How does a binder grip a surface where greasy side chains, small residues and charges lie side by side? Nonpolar groups gain from being covered, while polar ones need partners to replace the water they lose. That is the problem posed by a stress-response A/B barrel domain-containing protein from Algoriphagus.

The target's sequence is: MKKSFLYAVPFWLFFACGSAEKQPIVQDSMPPETQIIETPMPDSVLRHVVLFGFKETSSPEDVQKVIDAFKALPSQISEIKDFEWGTNSSPEGLNQGLTHAFTLTFHSDADRDAYLPHPAHKEFGAILGPHLDKVTVLDYWTKD

The starting design, an 84-residue minibinder, is: GGGKKPSELSPEEKKERFMETFEEEAKDYPEVTEEDKEKLKKILEEKMKSSPNFLFSAHAELVKEGNEALADAHWFAMIAFYQQ

The two are predicted to dock like this:
């Protein structure tokens, strides 16, 4: 995202045979000739959007355990590059019983595909399962 | 029967197709007995009564019962089933 750029600067003329030191300063600079010519990485990411509705028999505490377990996955599964969630506040009544939304961001299909069988995801599934009434999932690559 | 997506299946069709996927996955789990498979079928039939998402609640039940091989086979079968 934020690309640091390379500077290589022997601002003294000490280059002499002694060897200056400074040259492969990598952190703050990069060679111009290595910049990508084509833009193979538009700012497109893969969104994995999960909408849940919970059983009427599940308490708010049960639902909170599911929320907390889902919120913990990004720290356990490095392929999840971003995570956000919330509850429905749309006034139109078109949510069809889905009350909670979770959006995970991946940088590739392969990363999403590694998330699915991940042991932490399996453990989340065991916490979710007793409480799940409805689920809808939408995966999309972002577009302008 | 493999033309429909999981969301388009009736509960009984979903159970039937899932069990086909599970039988293939269970080949990698020699500890899973025929008795385990019959238990799974009964759990699925029970969970179907309370939710169209009964594969998720069945997974949770298997984990709670502590049969790791059966629970793992079920989980990976779920992944394979939904990726079709």
């Amino acid at each position: 995202m934020k690309k640091s750029f390379l500077y290589a600067v022997p601002f003294w003329l000490f280059f002499a045979c002694g060897s200056a030191e400074k040259q492969p300063i990598v952190q703050d600079s990069m060679p111009p000739e290595t910049q990508i010519i084509e833009t193979p990485m538009p700012d497109s990411v893969l969104r994995h959007v999960v909408l849940f509705g919970f059983k009427e028999t599940s308490s708010p505490e049960d639902v909170q355990k599911v929320i907390d377990a889902f919120k913990a996955l990004p720290s356990q599964i490095s392929e999840i590059k971003d995570f956000e969630w919330g509850t429905n506040s749309s006034p139109e009544g078109l949510n069809q019983g889905l009350t909670h939304a979770f959006t995970l961001t991946f940088h590739s299909d392969a990363d999403r595909d590694a998330y699915l069988p991940h042991p932490a995801h399996k453990e989340f599934g065991a916490i979710l399962g007793p409480h799940l009434d409805k689920v809808t999932v939408l995966d999309y690559w972002t577009k302008d | 029967g493999g033309g429909k997506k999981p969301s388009e299946l009736s509960p009984e069709e979903k159970k039937e197709r899932f069990m086909e996927t599970f039988e293939e996955e269970a080949k990698d789990y020699p500890e899973v007995t025929e008795e385990d498979k019959e238990k799974l079928k009964k759990i699925l039939e029970e969970k179907m009564k309370s939710s169209p998402n009964f594969l998720f609640s069945a997974h949770a039940e298997l984990v709670k019962e502590g049969n790791e091989a059966l629970a793992d086979a079920h989980w990976f079968a779920m992944i394979a089933f939904y990726q079709q």

All structures and binding effects here come from computed models of the complex, not from measurement. Each mutant is made from the best binder so far, the incumbent, and compared with it. Residues belong to the binder unless marked as the target's.

## S57→Y

What happens when S57→Y puts a large aromatic ring on helix 3? The mutant is predicted to bind far more weakly. Serine only grazes target G129, and with tyrosine the model finds no convincing placement for the binder. There may be too little room for a ring so near the target's backbone.

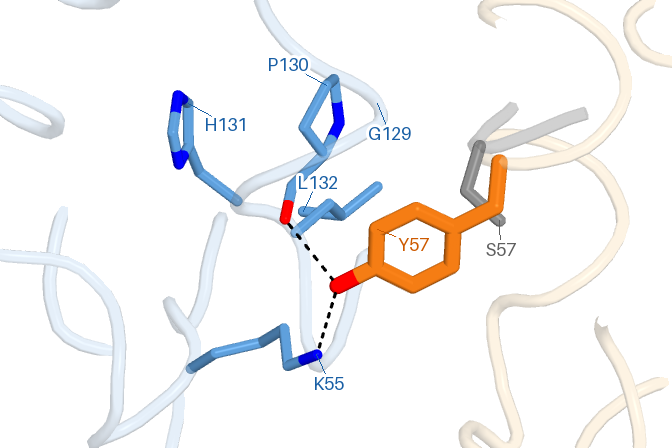
S57→Y beside target K55, G129, P130, H131 and L132, with the old side chain gray, the new one orange and target residues blue. Only one of the repeated predictions is pictured each time, with dashes for its possible hydrogen bonds; the text goes by what most predictions agree on, which may be fewer bonds.

## F56→Y

How much does one added hydroxyl matter, as in F56→Y on helix 3? The predicted effect is strongly negative. Phenylalanine rests against target L132, whereas the tyrosine mutant has no reliable docked arrangement. A likely reason is that the hydroxyl would be buried in nonpolar surroundings without a hydrogen-bond partner.

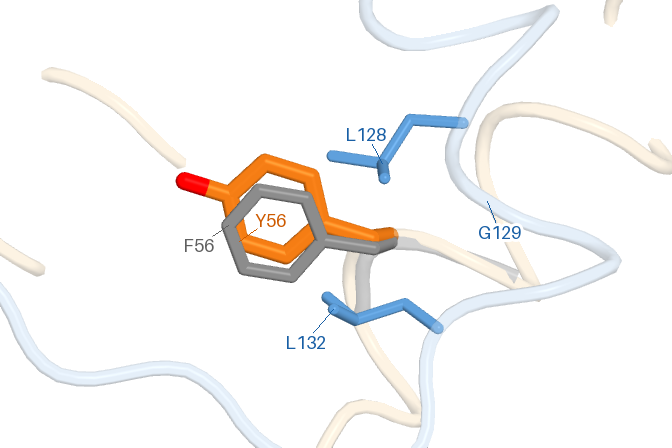
F56→Y, overlaid on the earlier design's pose, with target L128, G129 and L132.

## S57→N

What about S57→N, which gives helix 3 a modestly larger polar side chain? It comes out far behind in the prediction. Serine's light touch on target G129 gives way to a complex too uncertain to interpret. Since asparagine and tyrosine differ greatly in chemistry but both exceed serine in size, crowding is a plausible shared cause.

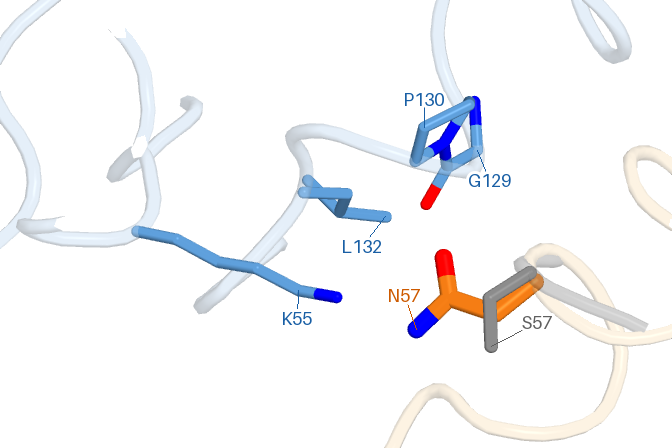
S57→N, overlaid on the earlier design's pose, with target K55, G129, P130 and L132.

## D72→R

What follows from reversing a charge on helix 4 with D72→R? Predicted binding becomes much weaker. Aspartate forms a salt bridge with target K122, and the arginine mutant cannot be placed with confidence. The swap presumably turns an attraction into repulsion between positive charges.

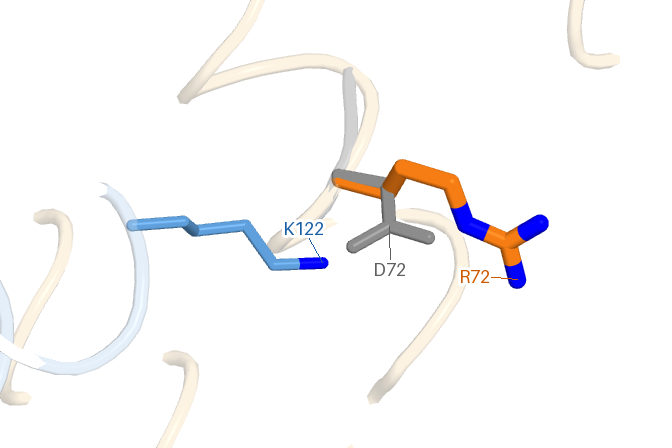
D72→R, overlaid on the earlier design's pose, with target K122.

## P52→D

Does it matter if P52→D trades a rigid loop residue for an acidic one? The prediction is essentially unchanged, so the starting design remains the incumbent. Proline just brushes target D133, and aspartate finds no lasting partner. H59 also stops leaning on target K122, at little apparent cost.

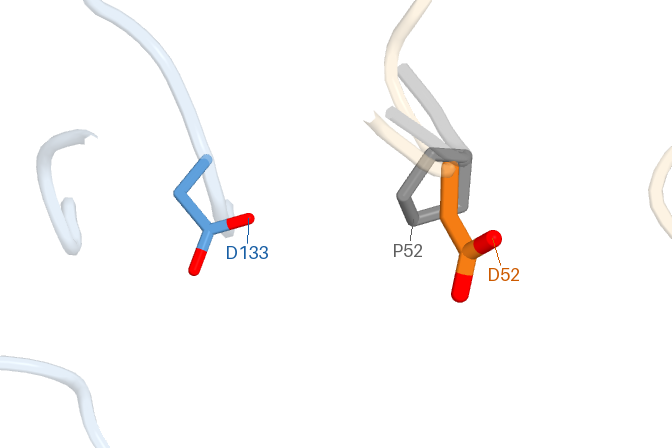
P52→D with target D133.

## N53→V

How does the same loop respond when N53→V replaces an amide with a branched hydrocarbon? This mutant is predicted to bind more tightly and becomes the incumbent. Asparagine lies against target L132 and hydrogen-bonds to the backbone of target D133. Valine gives up that bond but nestles against both residues, while H59 loses its packing against target K122. Nonpolar fit may be worth more here than a hydrogen bond that competes with water.

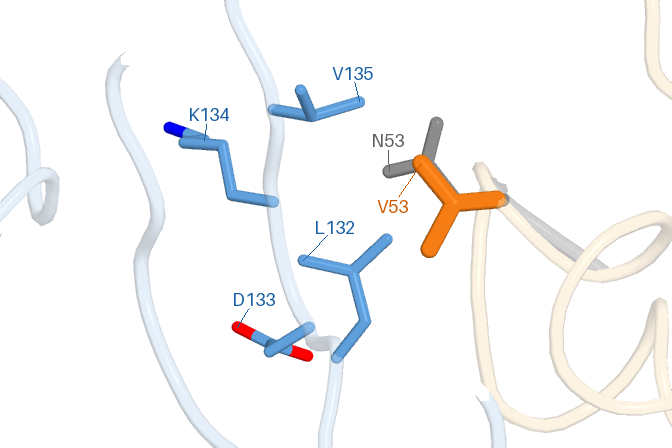
N53→V, with the old binder overlaid on the new pose, beside target L132, D133, K134 and V135.

## S50→E and Q83→R

What do two new charges do, S50→E on helix 2 and Q83→R on helix 4? Together they come out ahead in the prediction, and both are kept. Position 50 goes from having no steady partner to skimming target K55, while position 83 loses its faint contact with target L116. Longer-range electrostatics could contribute, but these contacts explain little, and neither swap can be credited alone.

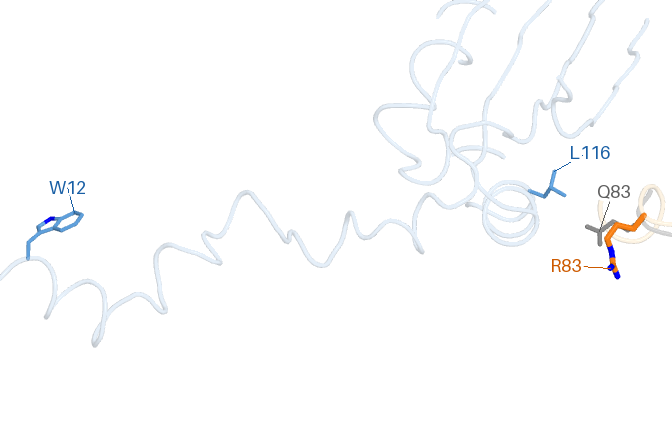
Q83→R with target W12 and L116.

## F76→N

What comes of F76→N, which exchanges a ring on helix 4 for a small amide? The predicted effect is positive, and the swap carries forward. Phenylalanine presses on target P117, which asparagine hardly reaches. Elsewhere, H59 gains a hydrogen bond to the backbone of target K122 and contact with target G125, while W75 gains a hydrogen bond to the backbone of target L116. Removing bulk may let these neighbors settle closer.

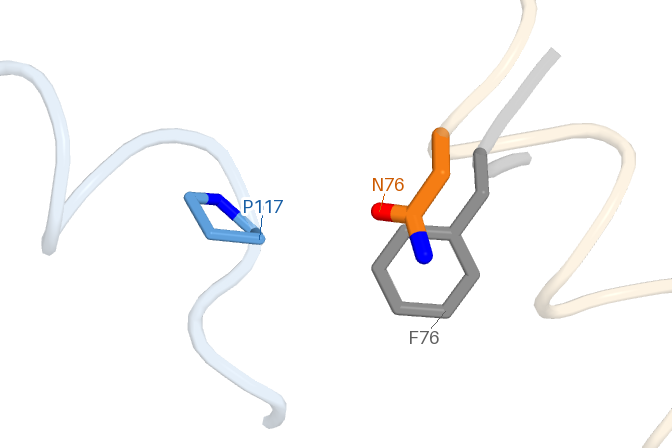
F76→N with target P117.

## H59→F

How do two kinds of ring compare in H59→F, on helix 3? The mutant is predicted to bind more weakly. Phenylalanine keeps histidine's contacts with target G125 and A126 and lies against target K122, but cannot hydrogen-bond to that lysine's backbone. W75 also loses its bond to target L116, and F56 its contact with target V135. Histidine's polar ring seems to help align the wider interface.

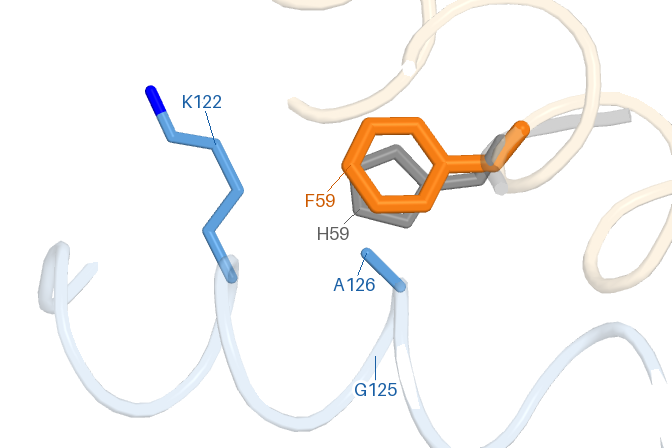
H59→F with target K122, G125 and A126.

## A71→S

What does a hydroxyl do on helix 4, introduced by A71→S? Binding is predicted to tighten, making this the new incumbent. Alanine has no stable contact with the target, whereas serine hydrogen-bonds to target K122, and H59 now packs against that lysine too. A small neutral partner probably helps hold the flexible lysine in place.

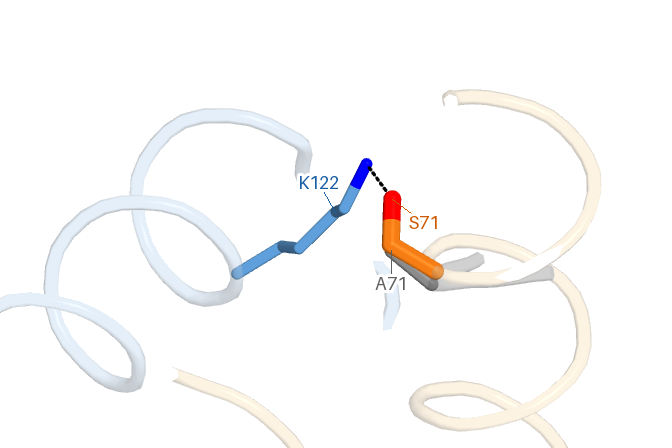
A71→S with target K122.

## A60→Q

How does helix 3 take to the longer, polar side chain of A60→Q? The mutant falls far behind in the prediction. Alanine fits against target A126, G129 and P130, and glutamine keeps only the contacts with target A126 and P130. Those compact residues allow a close approach, which a long side chain probably obstructs.

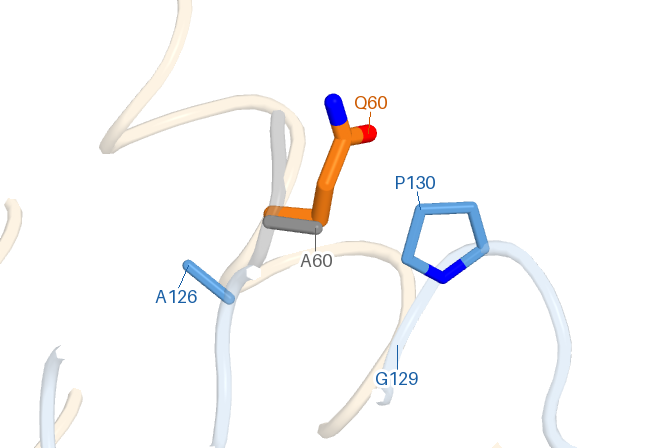
A60→Q with target A126, G129 and P130.

## I79→L

Does moving a side-chain branch register, as in I79→L on helix 4? It does, and the predicted effect is negative. Both isomers sit against target L116 and P117, so the contacts do not account for the difference. Isoleucine may simply match the surface's shape more closely.

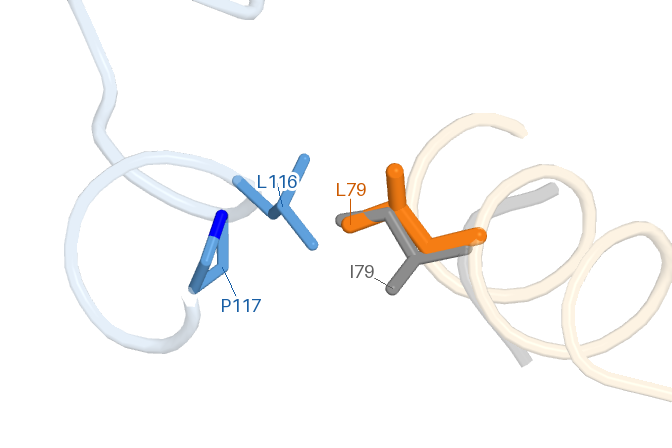
I79→L with target L116 and P117.

## D72→R beside S71

How does D72→R fare now that serine is its neighbor on helix 4? Again, it is predicted to bind far more weakly. The salt bridge to target K122 dwindles to a glancing contact, and A60 parts from target G129. The same result in two backgrounds supports the inference that negative charge matters here.

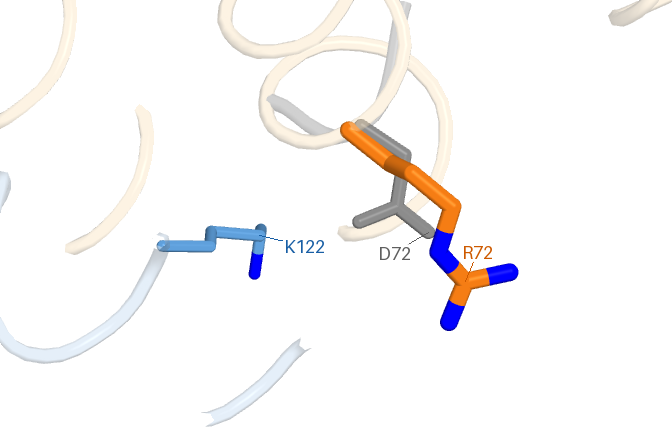
D72→R with target K122.

## S71→D

What if S71→D places a second acid next to D72? The prediction puts this mutant far behind. Serine's hydrogen bond to target K122 becomes a salt bridge, but A60 loses contact with target G129. Adjacent acids may repel each other or be costly to strip of water, and the new pairing may shift the binder. A salt bridge alone does not guarantee a gain.

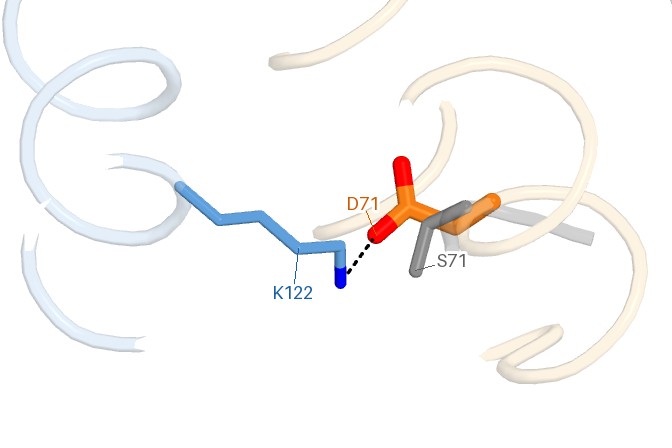
S71→D with target K122.

## F56→R

What results when F56→R puts a long, charged side chain on helix 3? The predicted effect is large and negative. In the incumbent, phenylalanine covers target L128, L132 and V135, but with arginine no trustworthy complex emerges. As with tyrosine, this hydrophobic patch appears to reject a polar tip.

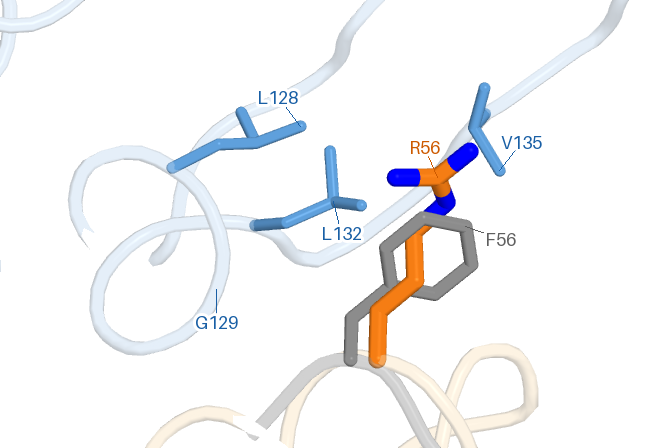
F56→R, overlaid on the earlier design's pose, with target L128, G129, L132 and V135.

## W75→Q

How does an amide compare with an indole in W75→Q, on helix 4? Weaker binding is predicted. Glutamine preserves the hydrogen bond to the backbone of target L116 and the contact with target K122, but leaves target H121 and G125. Although V63 now reaches target K122, F56 loses target L128 and H59 loses target A126. Tryptophan's broad face apparently matters beyond its hydrogen bond.

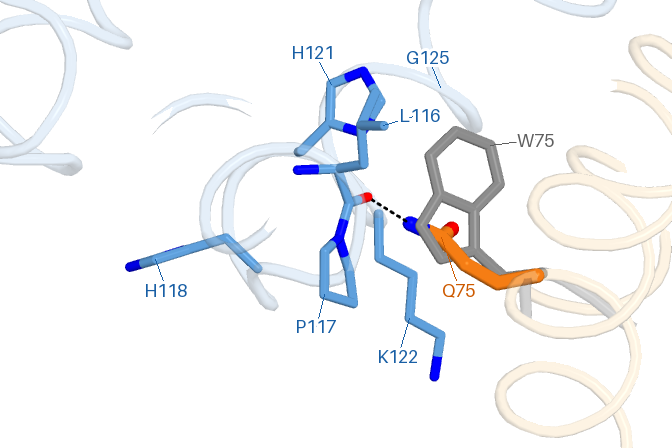
W75→Q with target L116, P117, H118, H121, K122 and G125.

## N76→M and I79→M

What do two flexible, nonpolar side chains bring to helix 4, through N76→M and I79→M? The pair comes out behind in the prediction. Position 76 goes from grazing target P117 to resting on it, while position 79 lets go of that proline and retains target L116. Renewed bulk at 76 or altered shape at 79 could be responsible, and this mutant cannot separate them.

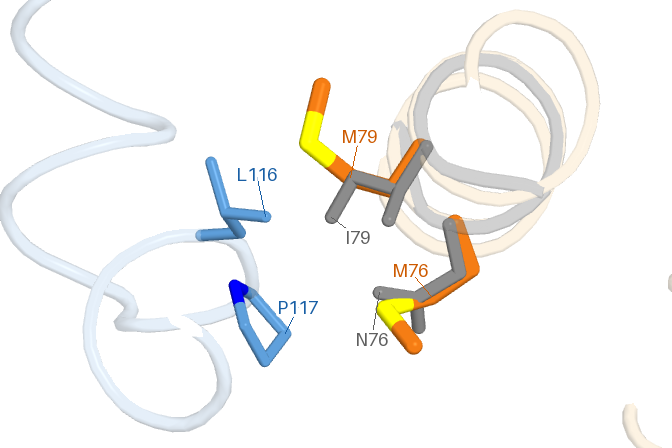
N76→M and I79→M with target L116 and P117.

## F56→L

What happens when F56→L keeps this helix 3 position hydrophobic but removes its ring? The mutant is predicted to bind more weakly. Leucine still meets target L128 and L132 and adds target G125 and G129, but loses target V135. The setback is milder than with tyrosine or arginine, suggesting that nonpolar character matters most and phenylalanine's reach adds to it.

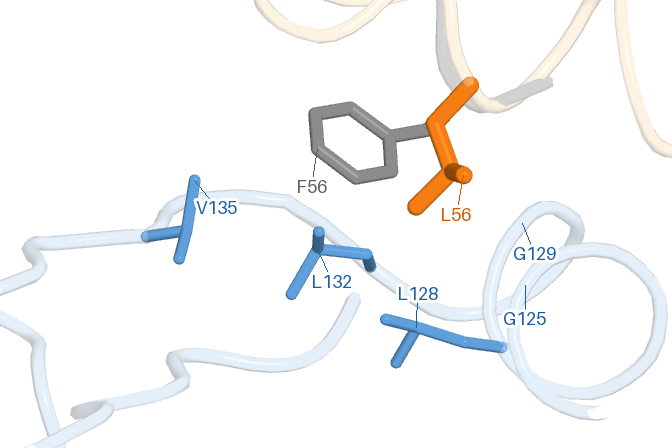
F56→L with target G125, L128, G129, L132 and V135.

## What this target wants

The best design carries S50→E, N53→V, A71→S, F76→N and Q83→R. It comes out far ahead of the start in the prediction, with a confidently modelled interface.

Its sequence is: GGGKKPSELSPEEKKERFMETFEEEAKDYPEVTEEDKEKLKKILEEKMKESPVFLFSAHAELVKEGNEALSDAHWNAMIAFYRQ

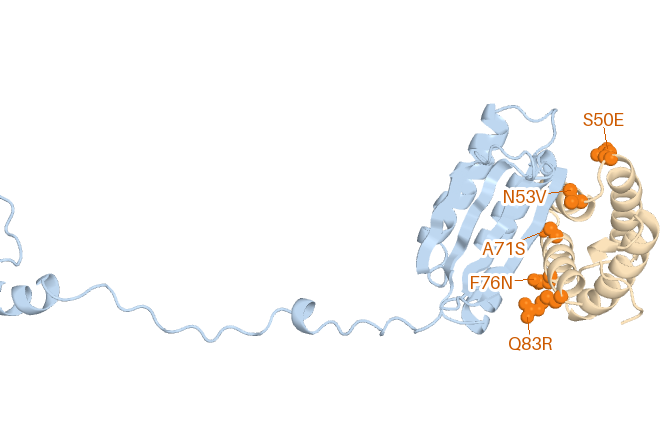
The whole final complex, with the target pale blue, the binder pale orange and side chains that differ from the start as orange spheres.

The predictions favor nonpolar cover around target L132, with phenylalanine at 56 also spanning target L128 and V135, and valine at 53 alongside. They favor small residues at 57 and 60, where helix 3 passes close to target G129. Histidine at 59 combines packing with a hydrogen bond to the target's backbone, and V63 adds contact with target A126.

On helix 4, the preferred partners for target K122 are an aspartate at 72 and a neutral serine at 71. Tryptophan at 75 supplies both a broad surface and a backbone hydrogen bond, while isoleucine at 79 covers target L116 and P117, with a modest asparagine nearby at 76. In the final model, R83 forms a salt bridge with target D113 but also lies near the like-charged target R112, and its separate value is untested.

The predictions argue against polar groups at 56, extra bulk at 57 or 60, a positive charge at 72 and a second acid at 71. At 59 and 75, they disfavor side chains that sacrifice either the hydrogen bond or the ring's packing.